A tryptophan sits on a strand of this target, between a projecting loop and an arginine-rich helix. The protein is a PadR family transcriptional regulator from Bacillota, and the binder is a nanobody whose mutations were chosen by a script. Computation supplied every structure and every change in binding described here, and no measurement confirmed them.

Target sequence: MHRSGRIIELSLLTLLRKDDGYGYKLANDLIMYNLIDKSVNIGVIYRALRNLENKGFINSYWEDNDNGPNKRIYRINEKGVIEINHMLELLKERRKHIDTIINLNSNLED

Starting nanobody: QVQLQESGGGLVQAGGSLRLSCAASGNTDGIFDMGWYRQAPGKEREFVAAIYDNGNTKYADSVKGRFTISRDNAKNTVYLQMNSLKPEDTAVYYCASYEPYYWGQGTQVTVSS

The predicted pose of the binder on its target:
Amino acid sequence: MHRSGRIIELSLLTLLRKDDGYGYKLANDLIMYNLIDKSVNIGVIYRALRNLENKGFINSYWEDNDNGPNKRIYRINEKGVIEINHMLELLKERRKHIDTIINLNSNLED
Amino acid sequence: QVQLQESGGGLVQAGGSLRLSCAASGNTDGIFDMGWYRQAPGKEREFVAAIYDNGNTKYADSVKGRFTISRDNAKNTVYLQMNSLKPEDTAVYYCASYEPYYWGQGTQVTVSS
Repeated sequence: MHRSGRIIELSLLTLLRKDDGYGYKLANDLIMYNLIDKSVNIGVIYRALRNLENKGFINSYWEDNDNGPNKRIYRINEKGVIEINHMLELLKERRKHIDTIINLNSNLED
Repeated sequence: QVQLQESGGGLVQAGGSLRLSCAASGNTDGIFDMGWYRQAPGKEREFVAAIYDNGNTKYADSVKGRFTISRDNAKNTVYLQMNSLKPEDTAVYYCASYEPYYWGQGTQVTVSS
């Protein structure tokens, strides 16, 4: 499993479960929650949003902007919420395996 | 990282036409919505036109009916067809992507009366 890509997607779905959002707000929130490093290229975030939309987990809609391009807003749908649950189960199993490895090394240090 | 390169600017008589091109290069997978801004000397940069990944377009009122934005996705290129040009259209025209924001270096359009 490619950790950074799947973690970014799960993080985006999690943020969108809370509130609809613009791409820049979502990227800033990921940094604020320390879910991505601030050095991550912004294009990676937008590619993740496109992938999630292509998979049918989120939708976008446009909000009028008087003196500029319409603003694209992302919204999670029911399929996306179900996908969060599936991804969380995979992440919990990964954490369990990681904890086992850490515990085994701690025992050897004794 | 994306580079945007404008071309097609120049000097034209009022009533004439120009076609601007903007070629996108680099990692363009995350580029969805693109368009054009312009900046006349001593004025703030202003929105001109946008094209979205679903093909919909938006125009500033000042250019509506005279300018047409279009896209060739195979070439990663956006075009601005400018017809019925007026001296007030004189500006540096900037290609832009909107999500994420990248900017071109600009191309000068000068419309003489």

Numbering runs sequentially along each chain, without an antibody scheme. That tryptophan is the target's W62. At the start, the nanobody's CDR2 lay against it and the loop around P69, while CDR1 and CDR3 met the helix bearing Y46, R47 and R50.

The first step was G30I in CDR1, where the glycine only grazed the target's Y46 and R47. Taken on its own, G30I appeared to favor binding in the prediction, and it was kept. Isoleucine packed against both residues, probably filling space that glycine had left empty.

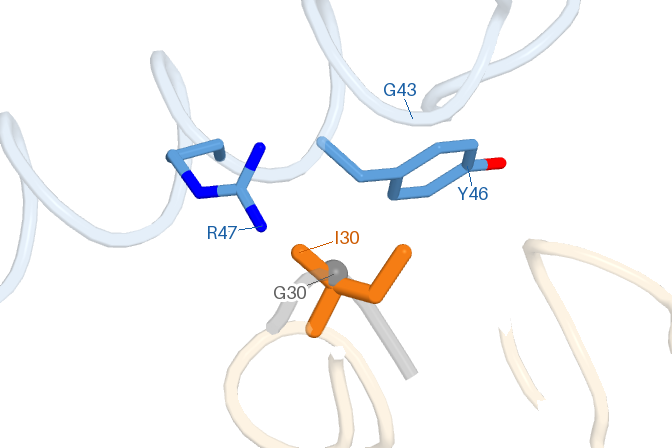
G30I near the target's G43, Y46 and R47, with the old side chain gray, the new one orange and target residues blue. Dashes in these pictures mark polar contacts in a single prediction; some don't hold up in repeat predictions, and the text doesn't count them.

Next came F32W+D53N. In CDR1, F32 had rested on the target's R50 and R72, and in CDR2, D53 had formed a salt bridge with R72. The predicted outcome, against the best design so far, was a gain, and both mutations stayed. W32 lay across the target's R50, E53 and N54, while N53 hydrogen-bonded to R72. The larger ring may cover the helix better, though neither change was tested alone.

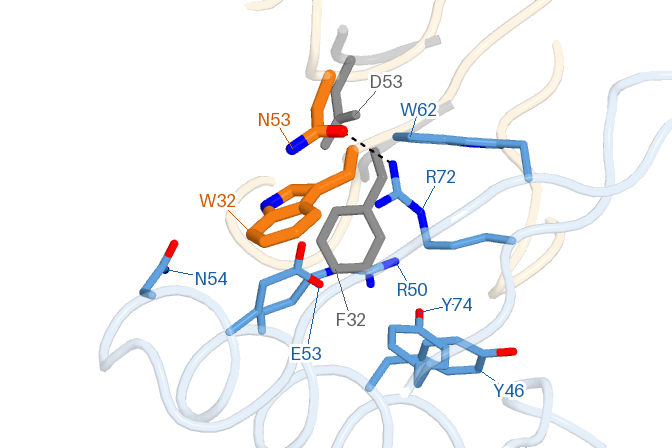
F32W+D53N with the target's R50, E53, N54 and R72.

N27Y+D29N+I30L reworked CDR1. N27 had brushed the target's R47, D29 had formed a salt bridge with it, and I30 had packed on Y46 and R47, its backbone bonding to R50. Following these mutations, the nanobody was expected to bind less tightly, so they were dropped. Y27 found no steady partner, and L30 kept the packing without the backbone bond. Neutral N29 gave up the salt bridge, one plausible cost.

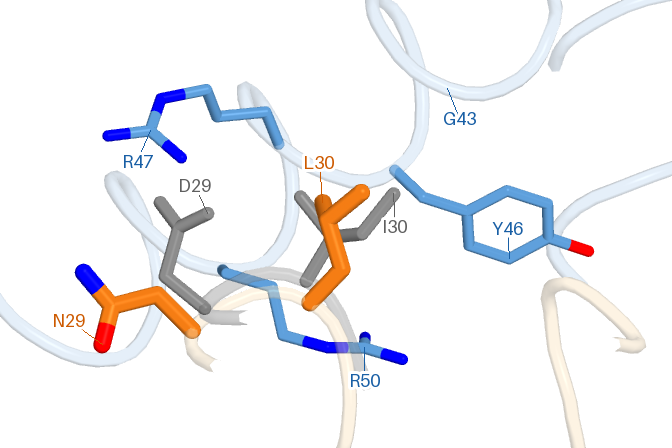
I30L and D29N beside the target's Y46, R47 and R50.

E99D+Y102F moved to CDR3. E99 had packed against and hydrogen-bonded to the target's Y46, with a backbone bond to R50, while Y102 had no lasting contact. This variant's computed affinity was higher, making it the best design so far. D99 kept those interactions and added a hydrogen bond to the target's Y74, and F102 stayed clear. The shorter acid may fit between the tyrosines better, though the two effects were not separated.

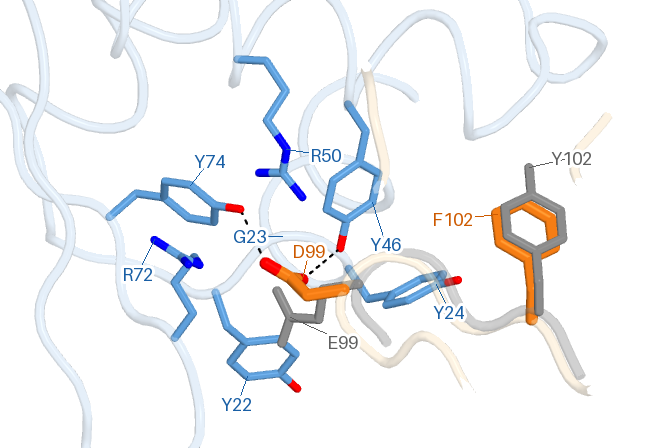
E99D+Y102F with the target's Y46, R50 and Y74.

In CDR2, N54F+K58R replaced an asparagine resting on the target's W62 and a lysine that paired with D64, packed on P69 and bonded to N65, G68 and N70. Predicted binding deteriorated sharply, and the pair was discarded. No reliable pose emerged. Arginine keeps the charge, but its flat tip may not fit the loop as lysine's does, and phenylalanine may also have crowded W62.

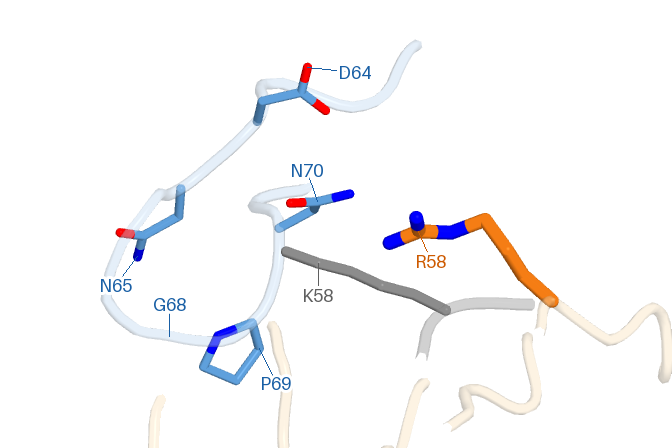
K58R at the target's D64, N65, G68, P69 and N70.

Y101I changed a CDR3 tyrosine that packed on the target's Y24 and bonded to it through the backbone. The variant was modelled as about equal in binding to the best design so far, and was not adopted. Isoleucine made both contacts, suggesting that an aromatic ring was unnecessary here.

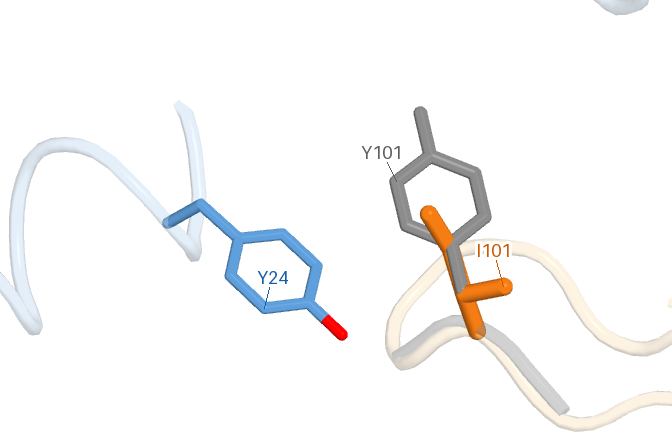
Y101I next to the target's Y24.

I30F+N53D+Y101H altered a residue in each CDR. I30 had packed on the target's Y46 and R47, N53 had bonded to R72, and Y101 had leaned on Y24. Together, the mutations appeared to disfavor binding in the model and were set aside. F30 additionally reached G43 and D53 restored the salt bridge to R72, but H101 no longer packed on Y24, and the binder's A50 left P69. The lost packing may have outweighed the additions.

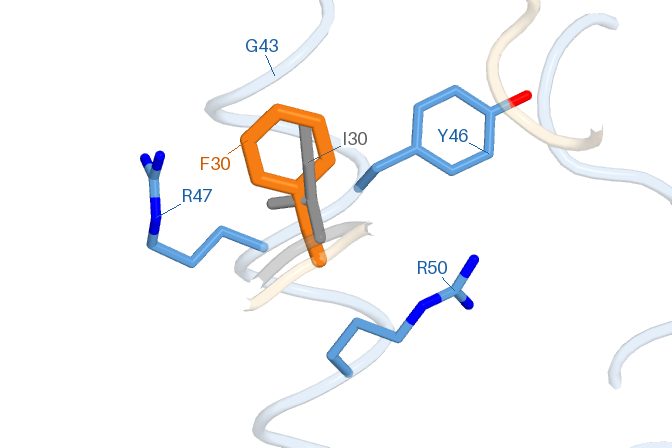
I30F against the target's G43, Y46, R47 and R50.

N27K+P100A changed a CDR1 residue that skimmed the target's R47 and a CDR3 proline that packed on Y46. The computed outcome was a large loss, and neither was retained. The variant could not be placed with confidence. Removing proline may have loosened CDR3, and lysine may have been unwelcome near an arginine.

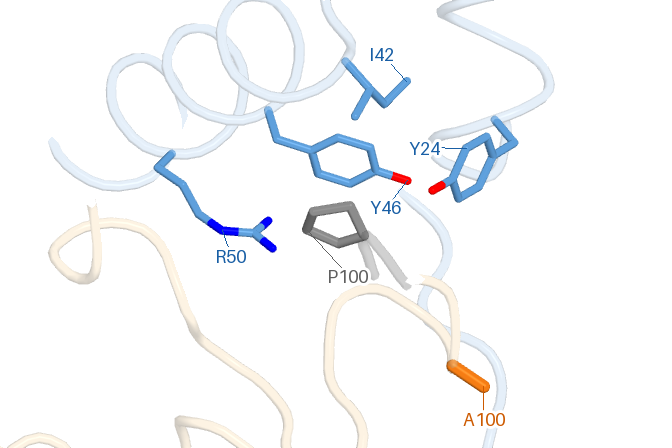
P100A, laid onto the earlier design's pose, with the target's Y24, I42, Y46 and R50.

W32E+D33W exchanged the order of ring and acid in CDR1. W32 had covered the target's R50 and E53, and D33 had paired with R72. Following the swap, the nanobody was predicted to bind far less tightly, and it was rejected. The pose shifted: E32 took over R72 and W33 reached P69, while the binder's Y52, N53 and Y98 each lost a contact. Apparently, supplying a salt bridge from another position could not make up for the rearrangement.

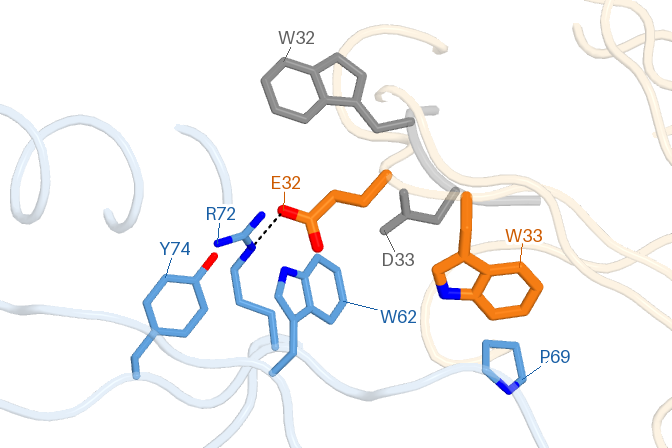
W32E+D33W with the target's W62, P69, R72 and Y74, the old binder laid onto the new pose.

A50L+Y52L followed in CDR2. A50 had touched the target's P69, and Y52 had packed on W62 and N70 while bonding to the N70 backbone. Computed affinity was much lower than that of the best design so far, which stood. With no dependable pose, the cause is uncertain, but leucine offers neither tyrosine's flat face nor its hydroxyl, and may be too bulky at position 50.

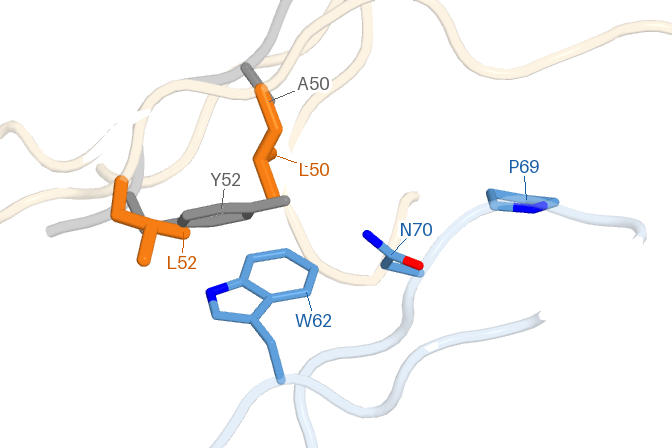
A50L+Y52L by the target's W62, P69 and N70.

T28I changed a CDR1 threonine with no stable target contact. Predicted binding remained comparable, and the mutation was left out. Isoleucine found no partner either, which probably explains why.

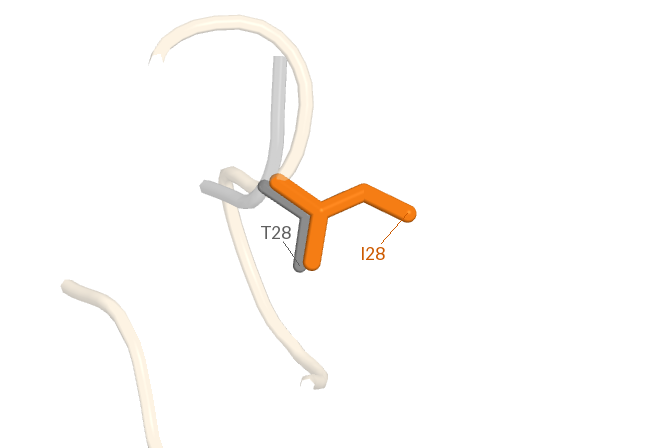
T28I, with no target residue close enough to be drawn.

D33N+Y52F+Y101E altered the binder's partners for the target's R72, for W62 and N70, and for Y24, respectively. The variant was predicted to be a far weaker binder and went no further. Its placement was unreliable. Losing the charge at 33, losing the hydroxyl at 52 or putting an acid against Y24 could each have contributed.

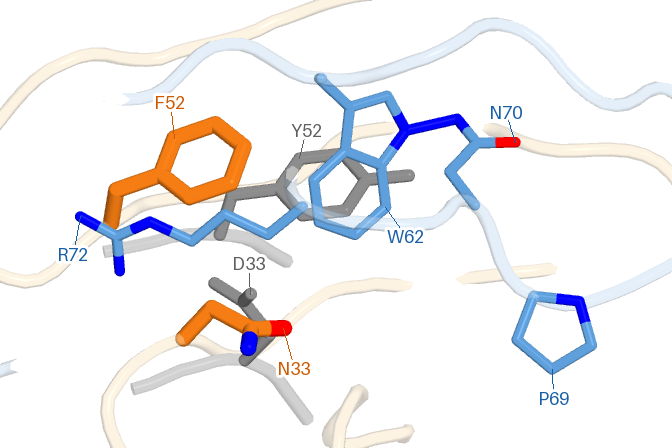
D33N and Y52F with the target's W62, P69, N70 and R72.

W32Y+D33G returned to the CDR1 ring on the target's R50 and E53 and the acid paired with R72. As a pair, they appeared to disfavor binding strongly in the calculation, and were abandoned. No convincing pose was found. Tyrosine offers less surface than tryptophan, and glycine cannot form a salt bridge, so both may have mattered.

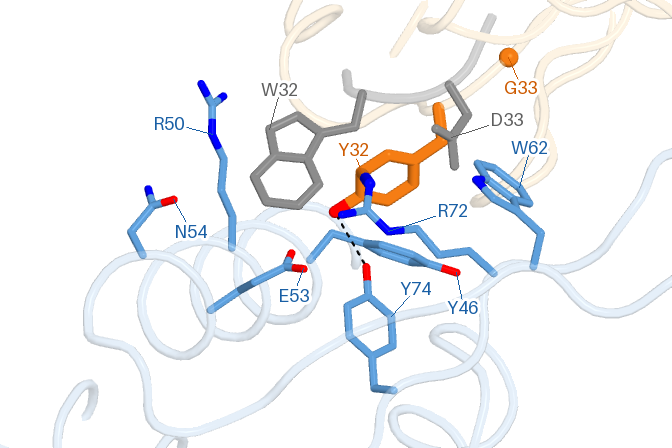
W32Y+D33G among the target's R50, E53, N54 and R72.

T28I+Y98L+Y101I combined two earlier mutations with a new one in CDR3. T28 had no steady contact, Y98 had packed on the target's P69, and Y101 on Y24. The predicted outcome was a gain over the best design so far, and all three were carried forward. L98 and I101 kept the same partners, and the binder's D99 gained a salt bridge to R50, although A50 left P69. Since the other two were neutral separately, Y98L is the likeliest contributor, perhaps by letting CDR3 settle, but a joint effect is possible.

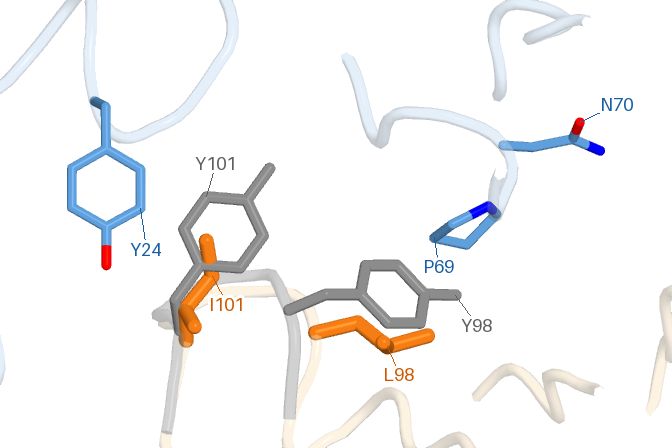
Y98L and Y101I with the target's Y24, P69 and N70.

D99G+P100T changed the middle of CDR3, where D99 engaged the target's Y46, Y74 and R50, and P100 packed on Y46. Following these mutations, the nanobody was expected to bind much less tightly, and they were not kept. The pose became uncertain. The acid's bonds could no longer form, and glycine with threonine probably made a floppier loop.

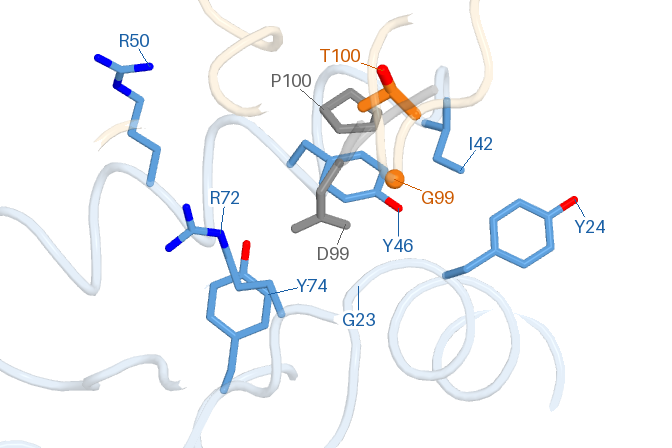
D99G+P100T near the target's Y46, R50 and Y74.

I30V+D99L+I101M replaced the CDR1 isoleucine on the target's Y46 and R47, the same CDR3 acid, and the isoleucine on Y24. Modelled affinity was far lower, so the best design so far remained. There was no trustworthy pose to inspect. Leucine cannot supply aspartate's charge or side-chain hydrogen bonds, a likely problem, though the other mutations may share responsibility.

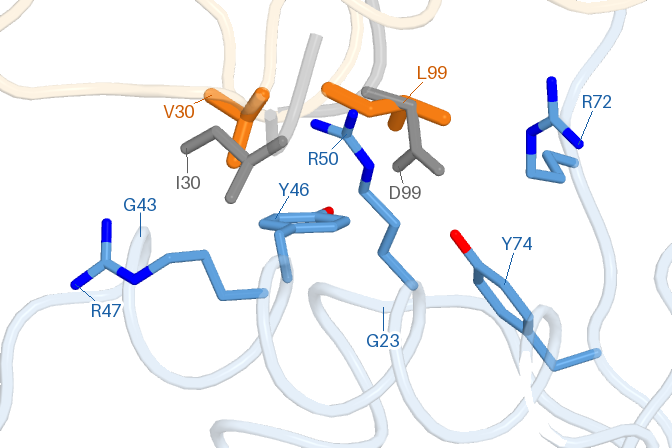
I30V and D99L with the target's Y46, R47, R50 and Y74.

The best design overall carried T28I+G30I+F32W+D53N+Y98L+E99D+Y101I+Y102F. It had a confidently modelled interface and was predicted to bind far better than the starting nanobody.

Final nanobody: QVQLQESGGGLVQAGGSLRLSCAASGNIDIIWDMGWYRQAPGKEREFVAAIYNNGNTKYADSVKGRFTISRDNAKNTVYLQMNSLKPEDTAVYYCASLDPIFWGQGTQVTVSS

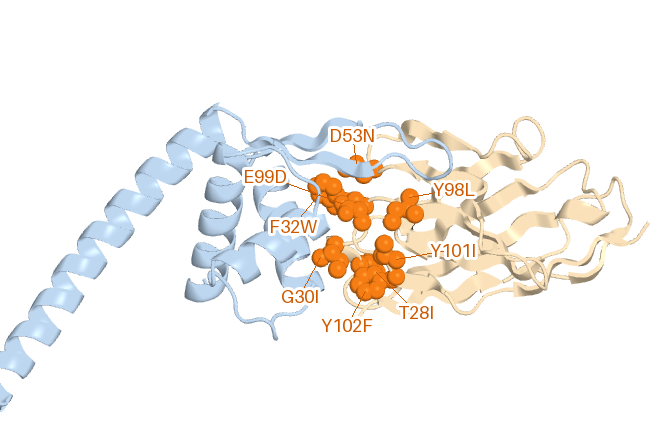
The whole final complex, with the target pale blue, the binder pale orange and side chains that differ from the start as orange spheres.

For this target, the predictions favor acids facing its arginines: the binder's D29 at R47, D33 at R72, and D99 at R50, where it also bonds to Y46 and Y74. Neutral N53 served as another partner for R72. They favor nonpolar cover on the helix, from the binder's I30 and P100 on Y46 and a broad W32 on R50. Along W62 and the adjoining loop, they favor keeping the binder's Y52, N54 and K58, with L98 and the framework's F47 against P69. Position 101 accepted tyrosine or isoleucine against the target's Y24, while 28 and 102 made no steady contact.

The predictions argue against removing those acids, swapping the ring and acid at 32 and 33, or replacing P100, Y52 or K58, even with similar residues. Those warnings all come from combined mutations, so they identify risky positions without fixing the cost of any one change.